# A Nanobody at the Surface of an AsrR-Family Regulator

The target is a transcriptional regulator of the AsrR family from Deferribacter, and the binder is a nanobody; residues in both are numbered sequentially along the chain shown.

Target sequence: MDMKKTSEIFKSLGEINRLRIALLLSERPMCVCEINEVLHIALSTISAHLKHLKYAGIIVDEKEGRWITYRLSENPFIQKLIKDIKEELKDDEQFLSDKEKASNVTRETITKC

Starting nanobody: DVQLVESGGGLVNPGGSLRLSCAASGRTSSIKYMGWFRQAPGKEREFVVAIYVKYPPYDAVSLEGRFTISRDNAKNTVYLQINSLRPEDTAVYYCASTTSYLGSAIRFPEGVDYWGQGTLVTVSS

A model of the two together, with the target as the first chain:
Amino acid sequence: MDMKKTSEIFKSLGEINRLRIALLLSERPMCVCEINEVLHIALSTISAHLKHLKYAGIIVDEKEGRWITYRLSENPFIQKLIKDIKEELKDDEQFLSDKEKASNVTRETITKC
Amino acid sequence: DVQLVESGGGLVNPGGSLRLSCAASGRTSSIKYMGWFRQAPGKEREFVVAIYVKYPPYDAVSLEGRFTISRDNAKNTVYLQINSLRPEDTAVYYCASTTSYLGSAIRFPEGVDYWGQGTLVTVSS
Repeated sequence: MDMKKTSEIFKSLGEINRLRIALLLSERPMCVCEINEVLHIALSTISAHLKHLKYAGIIVDEKEGRWITYRLSENPFIQKLIKDIKEELKDDEQFLSDKEKASNVTRETITKC
Repeated sequence: DVQLVESGGGLVNPGGSLRLSCAASGRTSSIKYMGWFRQAPGKEREFVVAIYVKYPPYDAVSLEGRFTISRDNAKNTVYLQINSLRPEDTAVYYCASTTSYLGSAIRFPEGVDYWGQGTLVTVSS
């Protein structure tokens, strides 16, 4: 990890929807449709945020048949950073709402991916 | 290629607690999610709780709040802590796992790749 890569991580997390996506993925892997059930923004915007997070090394993707799932990087620095952010936000209204919505994602949502 | 073995079932009094264990063996590195289902007499198998096993958090609470799944770090064993037991909690409890990152589907029997044989929990009425 060098200074430039570290800066890119913070720049990527400095956008509220990218931070929300990273925090969702820190709970479990998700596909684009699952993320959209929480964020309710344009799918093209979510895809651009996912590419930004991936380039910064915060998330990785996995192709399984026709689905692409995203998950938090297992890089120890990323894991530790996100853990600290989650502790700071543990009582935050948006964070708690996002987690609740992610727990209610339906089978119909998964099949639309 | 993955085997799941539950233990810890038995007869308990209402209001009591019970801890179930599920040990995974075989190709356990392929497992992405582990969780618990239950099936009461005459009912369909229903989802209780699950966790993604590759990074924290390694515990979760069911929506009702009475069931807690947990896992030791780096171990292939998950636990189900059942509190404030009621007669309606009487069921066969099944350990479940999937090798898929599509963990939202583990909430449904069709999304489970490997099942345990089940362990019976009976709560006296």

Nothing here was tested at the bench: the structures and the effects on binding alike are computed by a model.

## The end of CDR3

The first mutant carries a single swap in CDR3 of the nanobody, E110D. Due to E110D, the interaction is predicted to be reinforced, and the mutant becomes the reference. In the starting design, the binder's E110 only grazes the target's R107. D110 forms a salt bridge with that same arginine. Both side chains are acidic, so charge alone does not separate them; the shorter aspartate is probably better placed to pair with the arginine here.

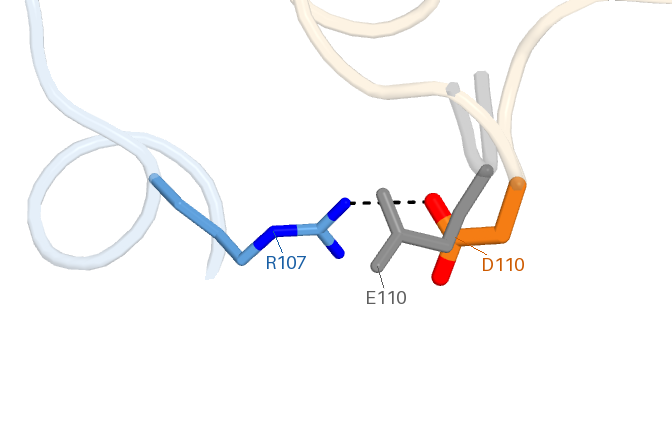
Close-up of E110D, with the old side chain in gray, the new one in orange and the target's R107 in blue. In every panel, a dashed line is a polar contact in that particular model; the description keeps to bonds found in a majority of the models.

## The CDR2 tyrosines

The next mutant makes the swap Y55E in CDR2. The target is expected to associate with this variant far less readily than with the reference, which therefore stays as it was. In the reference, the side chain of Y55 hydrogen-bonds to the target's backbone at L25 and L72, and lies against S26, R71, L72 and Q79. The model finds no reliable position for E55, so its new contacts cannot be read. The likely cause is the loss of the aromatic ring, whose broad surface a glutamate cannot replace.

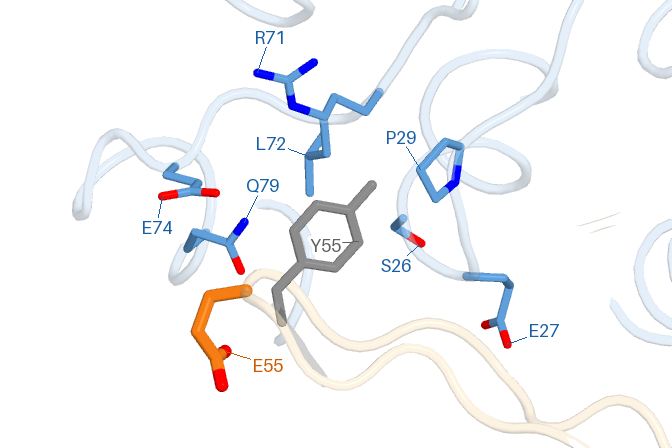
Close-up of Y55E, laid onto the earlier design's pose, with the target's S26, E27, P29, R71, L72, E74 and Q79.

Another mutant pairs two CDR2 swaps, Y52F and Y55H. Together they yield a binder that, compared to the reference, is predicted to grip the target far less firmly, and neither is kept. Y52 rests against the target's R28 and P29, while Y55 makes the contacts already described. Neither replacement is placed with confidence. Phenylalanine keeps the ring of Y52 and loses only its hydroxyl; histidine is a smaller, more polar ring than tyrosine. The pair does not show which swap does the harm.

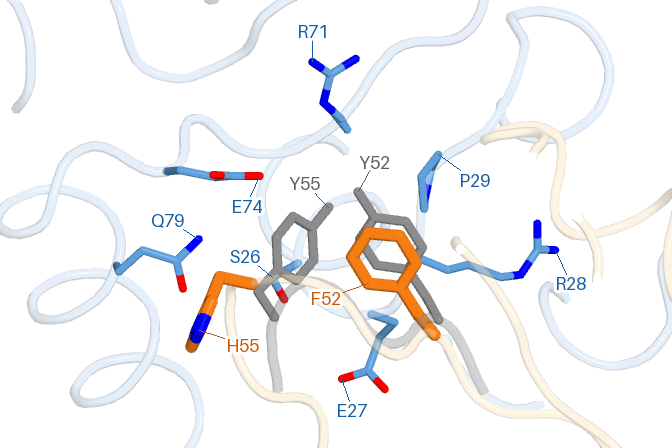
Close-up of Y52F and Y55H, laid onto the earlier design's pose, with the target's S26, E27, R28, P29, R71, E74 and Q79.

## The centre of CDR3

Here two CDR3 swaps arrive together, Y101E and F108W. Against the target, they make for a worse binder by the model's estimate, and the reference stands. Y101 lies against the target's P29, E62, E64, T69 and R71, and its backbone hydrogen-bonds to E64. E101 keeps the backbone bond and the contact with E64, but loses the rest and sits near E62, an unfavourable meeting of like charges. W108 still covers the target's R107 and adds T106. In CDR2, P56 gains Q79, while Y55 loses Q79 and P57 loses E27. The repulsion at E62 is a plausible cause, though the swaps are not separated.

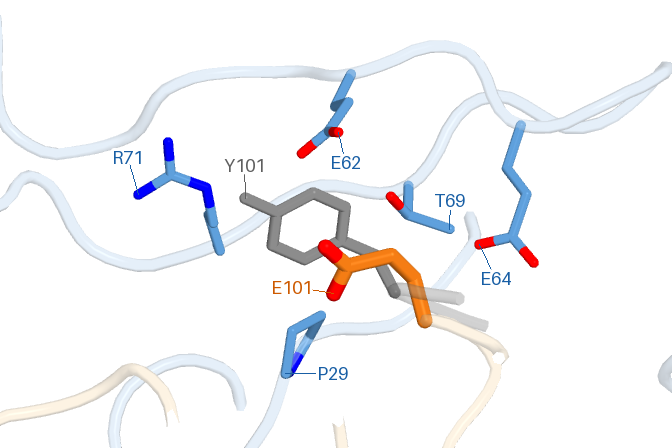
Close-up of Y101E, with the target's P29, E62, E64, T69 and R71.

The following mutant combines Y101Q with L102F. This pair probably impairs binding, and by a large margin, so the reference is unchanged. Q101 touches only the target's E64 and no longer makes the backbone hydrogen bond there. L102 lies against W67, T69 and I110; F102 keeps W67 and I110 but leaves T69. In CDR2, Y55 loses L72 and Q79 as packing partners, and P57 loses E27. Glutamine carries no charge, so repulsion is not needed to explain a loss; the missing aromatic surface at 101 may matter, but the share due to L102F is unknown.

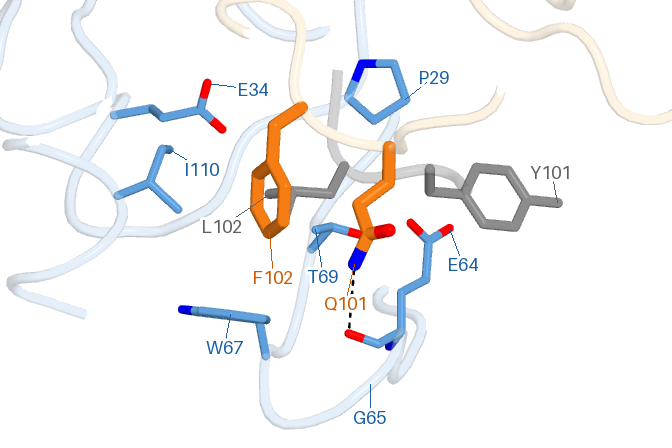
Close-up of Y101Q and L102F, with the target's P29, E34, E64, G65, W67, T69 and I110.

Next come two serine replacements in CDR3, S100F and S104L. Due to S100F and S104L, the interaction is predicted to be reinforced, and both swaps are carried forward alongside D110 in a new reference. S100 gives up its hydrogen bond to the target's E64, and F100 lies against that residue instead. S104 touches only I110, whereas L104 reaches both V105 and I110. The backbone of L102 also gains a hydrogen bond to E64, while Y33 loses its contact with R28. Greater nonpolar surface probably helps, most clearly where leucine meets V105 and I110, but the two swaps cannot be credited separately.

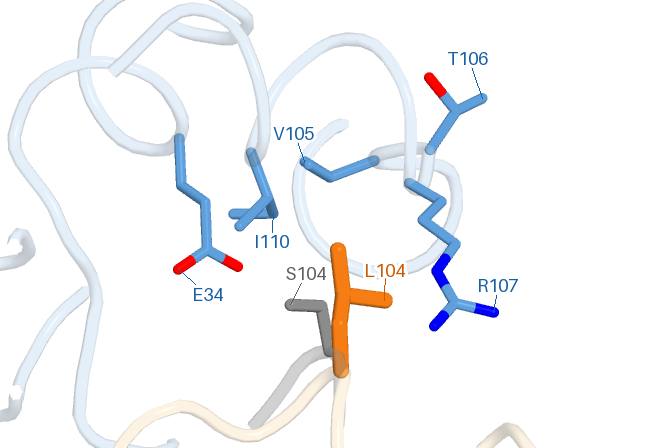
Close-up of S104L, with the target's E34, V105, T106, R107 and I110.

## CDR2 and the end of CDR3 together

One mutant changes both regions at once, with Y55W in CDR2 and D110V in CDR3. The target is modelled as associating with it far less readily than with the reference, and neither swap is kept. Y55 still holds its two hydrogen bonds to the target's backbone and its surrounding contacts, and D110 still pairs with the target's R107. Neither new side chain settles into a dependable position. Valine has no charge and so cannot form the salt bridge, which is one likely loss; the part played by the larger tryptophan remains open.

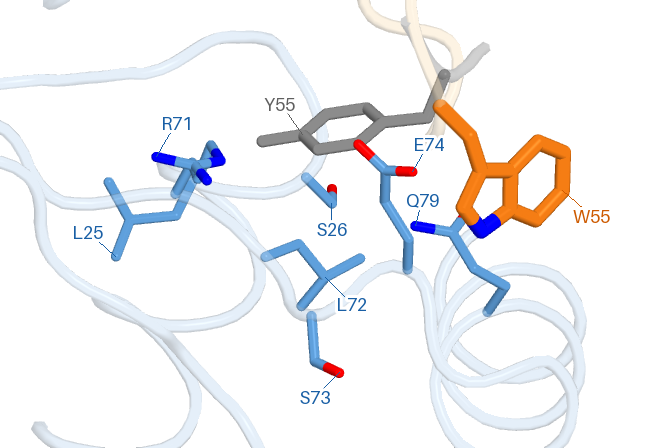
Close-up of Y55W, laid onto the earlier design's pose, with the target's L25, S26, R71, L72, S73, E74 and Q79.

## CDR1

The single swap Y33K lies in CDR1. It yields a binder that, compared to the reference, is predicted to grip the target far less firmly, so Y33 remains. This tyrosine has only a slight contact with the target's R28 and P29, and the model cannot place K33 reliably. Lysine lacks the aromatic ring, which may be what the site misses, but so small a contact does not really account for so large an effect.

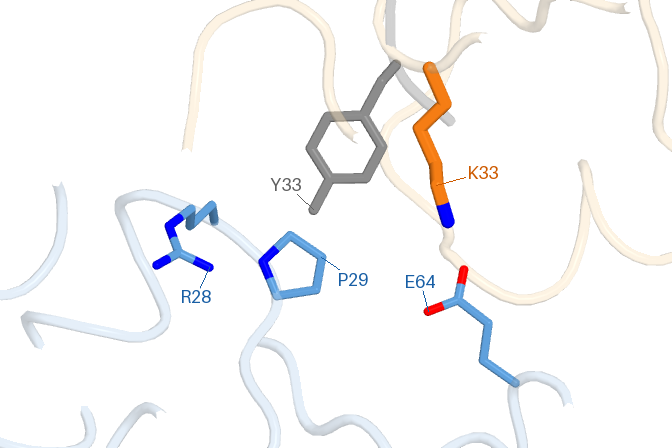
Close-up of Y33K, with the target's R28, P29 and E64.

The same position is then given methionine, in the swap Y33M. Against the target, Y33M makes for a far worse binder in the model's view, and the reference is retained. M33 has no steady contact with the target, and the whole pose shifts. The binder's K32 gains salt bridges with the target's E62 and E64, and F100 gains contact with W67. Meanwhile, Y55 loses both hydrogen bonds to the target's backbone, at L25 and L72, and its contact with S26. Methionine is uncharged and flexible, so the loss of the aromatic ring is the explanation that fits both swaps at 33.

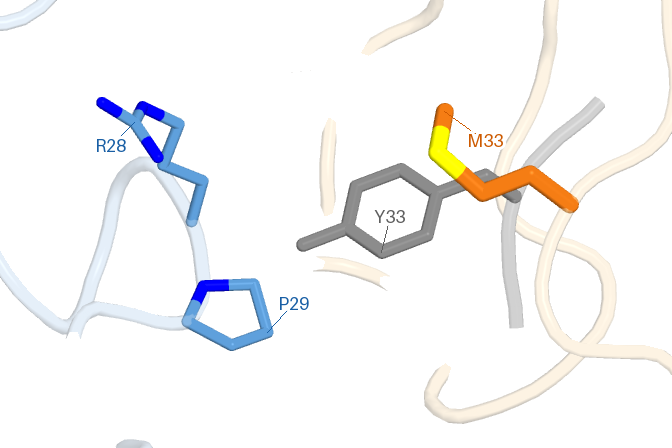
Close-up of Y33M, with the target's R28 and P29.

## CDR3 against the target's R107

The next swap is F108D, in CDR3. It probably impairs binding, to a large degree, and is not carried forward. In the reference, F108 lies against the target's R107. An aspartate might be expected to attract that arginine, yet D108 has no trustworthy position in the model. The loss of the large nonpolar ring apparently outweighs any gain from opposite charge.

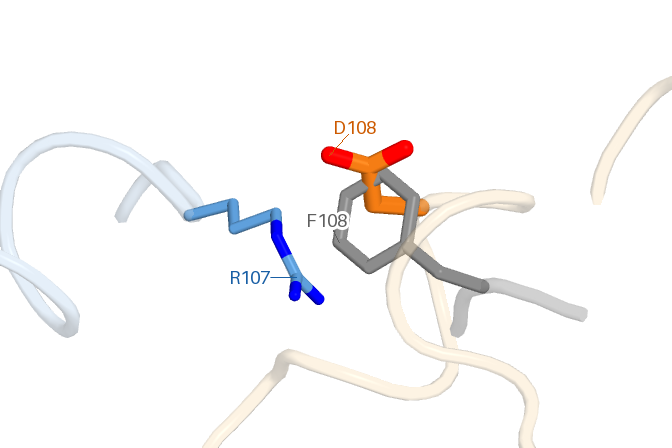
Close-up of F108D, with the target's R107.

## Tyrosine 101

This mutant makes the single swap Y101L. Due to Y101L, the interaction is predicted to be severely undermined, and tyrosine stays in the reference. There Y101 has all the contacts described earlier, plus a hydrogen bond to the target's R71. L101 still meets P29, E62 and T69, but loses its contacts with E64 and R71 and both hydrogen bonds. Nearby, P56 gains Q79 as Y55 loses it. Leucine is nonpolar but has neither ring nor hydroxyl, which suggests that greasy surface alone is not enough here.

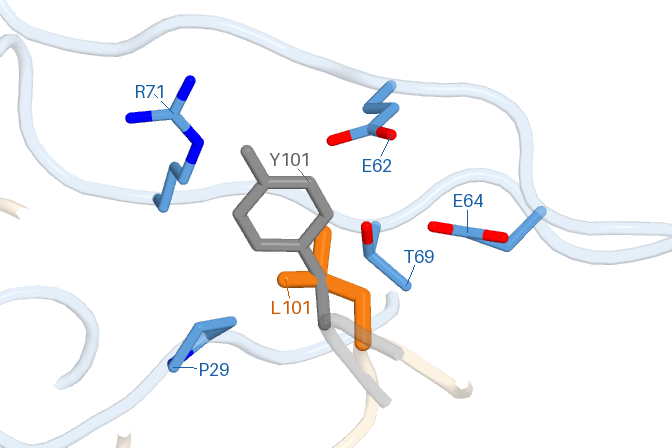
Close-up of Y101L, with the target's P29, E62, E64, T69 and R71.

## The edges of the interface

A further mutant joins P57S in CDR2 to R107L in CDR3. The target is expected to associate with it far less readily than with the reference, which keeps both original residues. P57 rests against the target's E27, and the binder's own R107 just reaches the target's S103. Neither S57 nor L107 is positioned with any certainty. These modest contacts do not explain the size of the loss, and the swaps are not told apart.

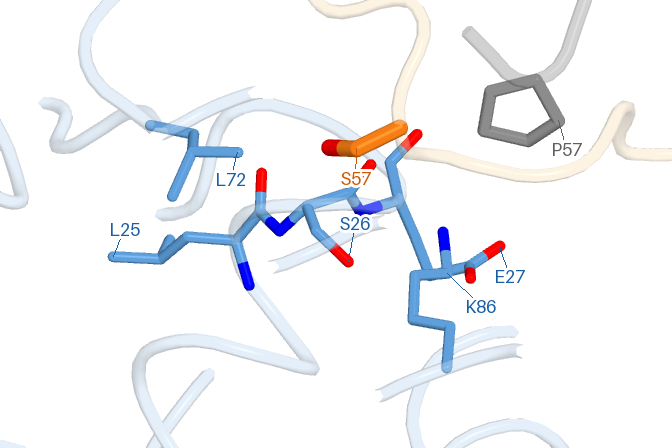
Close-up of P57S, laid onto the earlier design's pose, with the target's L25, S26, E27, L72 and K86.

The binder's R107 changes again in the next mutant, which combines R107Y with D110W. Together they yield a binder that, compared to the reference, is predicted to grip the target far less firmly; neither is adopted. The new tyrosine and tryptophan both lack a reliable placement. Tryptophan cannot replace the charge that D110 offers to the target's R107, so a lost salt bridge probably contributes, though R107Y may also matter.

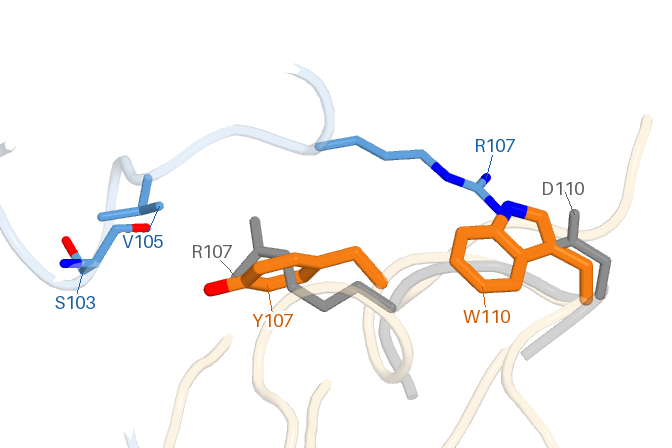
Close-up of R107Y and D110W, laid onto the earlier design's pose, with the target's S103, V105 and R107.

Two CDR3 swaps follow, F100A and L102I. Against the target, they make for a far worse binder, as computed, and the reference holds. F100 lies against the target's E64. L102 hydrogen-bonds to E64 through its backbone and covers W67, T69 and I110. The model places neither replacement well. Alanine removes nearly all of the phenylalanine's surface, whereas isoleucine is close to leucine in size and polarity, so F100A is the more drastic change. That is a suspicion, not proof, since the two came together.

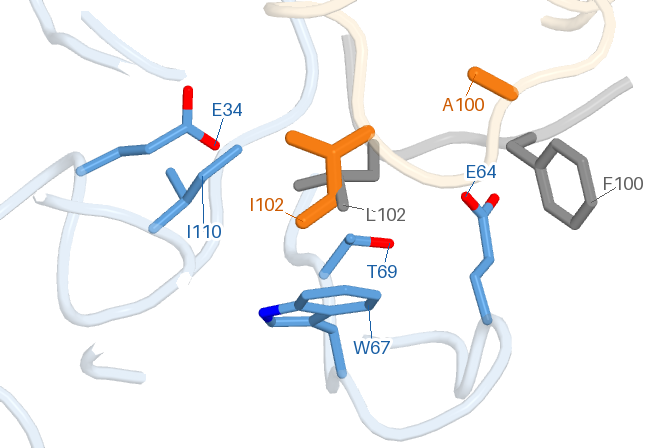
Close-up of F100A and L102I, with the target's E34, E64, W67, T69 and I110.

## Tyrosine 101 and its neighbours

Position 101 is now given valine, in the swap Y101V. It probably impairs binding, again by a large margin, and the reference keeps Y101. V101 retains only the target's P29 and E64 as packing partners and loses both hydrogen bonds. Y33 and Y55 gain contact with R28, and F100 with W67, but Y55 loses Q79 and the backbone of L102 loses its bond to E64. Valine is probably too small to span the surface that tyrosine covers.

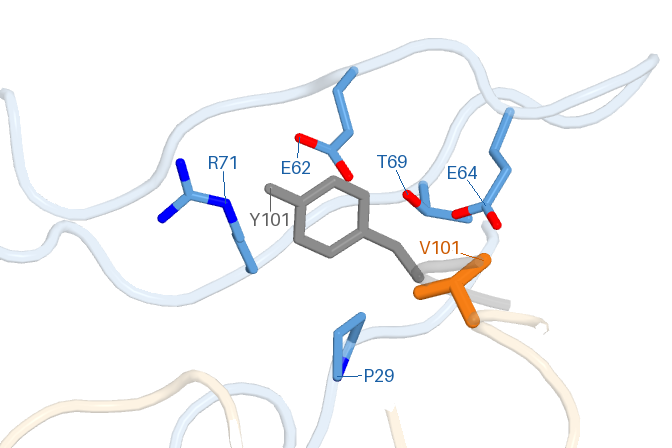
Close-up of Y101V, with the target's P29, E62, E64, T69 and R71.

The next mutant joins Y55I in CDR2 to L102Y in CDR3. Due to Y55I and L102Y, the interaction is predicted to be severely undermined, and neither swap is retained. I55 merely brushes the target's S26, without the hydrogen bonds of Y55. Y102 keeps its backbone bond to E64 and its contact with W67, gains C31, and loses T69 and I110. L104 gains E34 and F108 gains I110, but D110 loses its salt bridge with the target's R107. Isoleucine has no hydroxyl with which to replace the lost bonds at 55, a likely part of the cause, though L102Y is not cleared.

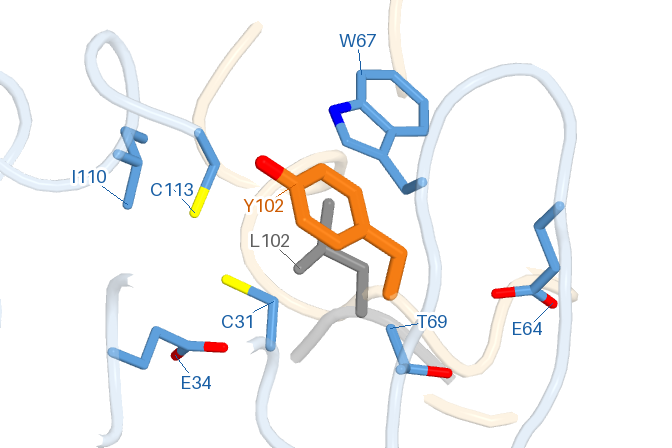
Close-up of L102Y, with the target's C31, E34, E64, W67, T69, I110 and C113.

A narrower test of position 101 is Y101F, which removes only the hydroxyl. The target is modelled as associating with this variant less readily than with the reference, so the tyrosine stays. F101 keeps every packing contact and the backbone hydrogen bond to E64. What disappears is the hydrogen bond to the target's R71, and that loss is the simplest explanation.

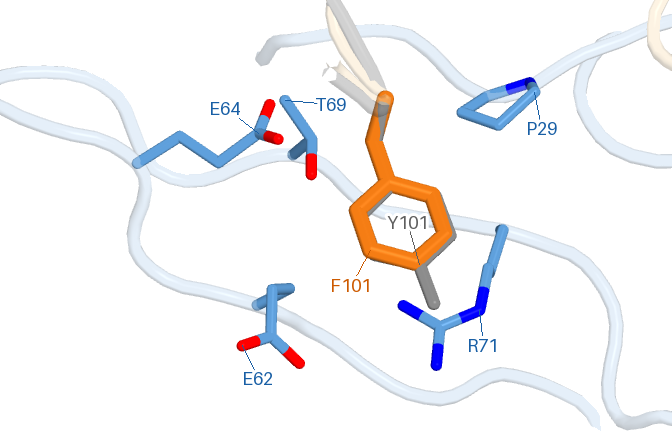
Close-up of Y101F, with the target's P29, E62, E64, T69 and R71.

The larger aromatic residue is tried in Y101W. It yields a binder that, compared to the reference, is predicted to grip the target far less firmly, and it is set aside. W101 has no dependable position, so the contacts of Y101 cannot be traced into the mutant. Tryptophan is aromatic but bulkier, and may simply not fit the space that tyrosine fills.

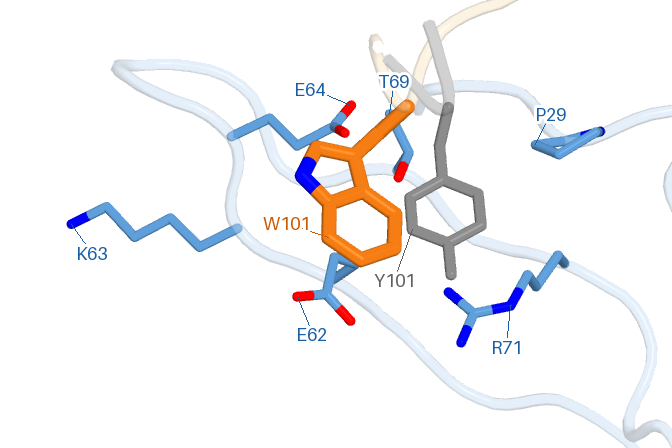
Close-up of Y101W, laid onto the earlier design's pose, with the target's P29, E62, K63, E64, T69 and R71.

Last comes L102R, alone. Against the target, it makes for a binder that is essentially unchanged by prediction, and the reference still keeps leucine. R102 holds the backbone hydrogen bond to E64 and the contact with W67, but gives up T69 and I110. The contacts do not show what offsets that loss; the positive charge, near the acidic E64, may help.

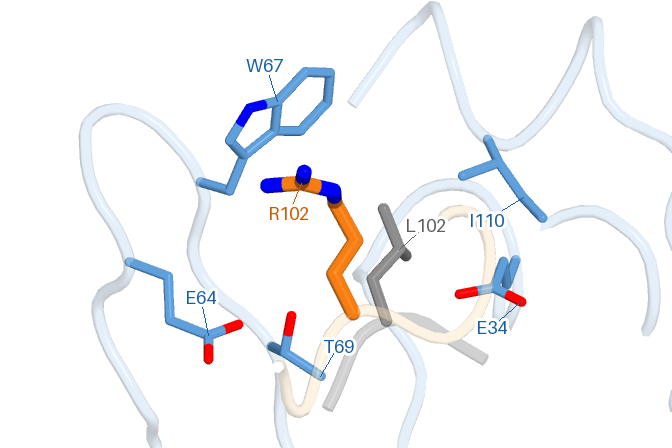
Close-up of L102R, with the target's E34, E64, W67, T69 and I110.

The best design overall is therefore the reference carrying E110D, S100F and S104L, predicted to bind far better than the starting nanobody, with moderate confidence in its modelled interface.

Final nanobody: DVQLVESGGGLVNPGGSLRLSCAASGRTSSIKYMGWFRQAPGKEREFVVAIYVKYPPYDAVSLEGRFTISRDNAKNTVYLQINSLRPEDTAVYYCASTTFYLGLAIRFPDGVDYWGQGTLVTVSS

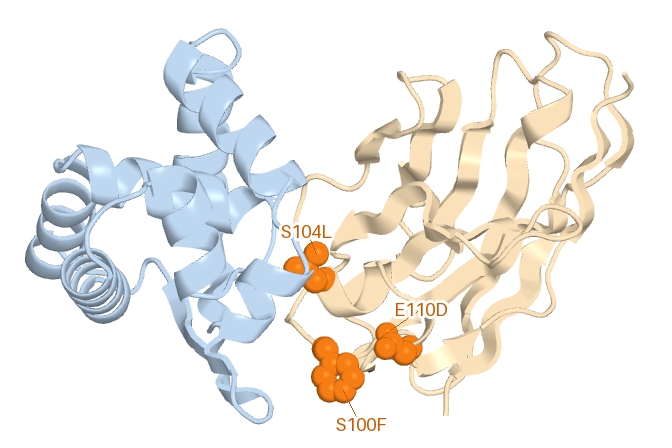
The whole final complex, with the target in pale blue, the binder in pale orange and the side chains that differ from the start as orange spheres.

## What this target wants from a binder

The predictions favor a tyrosine at binder position 101 above all. It needs a ring to lie across the target's P29, E62, E64, T69 and R71, and a hydroxyl to bond with R71. Phenylalanine, leucine, valine and tryptophan are each predicted to be worse alone, and glutamate and glutamine fare no better in pairs.

Tyrosine is also favored at 55, where it combines aromatic surface with hydrogen bonds to the target's backbone. Glutamate alone is predicted to be costly there; histidine, tryptophan and isoleucine appear only in losing pairs. At 33, keep the tyrosine: lysine and methionine both look harmful, for reasons its slight contacts leave unclear.

Facing the target's R107, the predictions favor an aspartate at 110 for its salt bridge and a large nonpolar ring at 108, where an acid is to be avoided. Valine and tryptophan at 110 were seen only alongside other swaps.

Phenylalanine at 100 and leucine at 104 are favored as a pair, with their separate shares unknown. Position 102 is more forgiving, since arginine matches leucine there; phenylalanine, isoleucine and tyrosine remain unresolved. So do Y52, P57 and the binder's R107, each changed only in company, and leaving them alone is the cautious choice.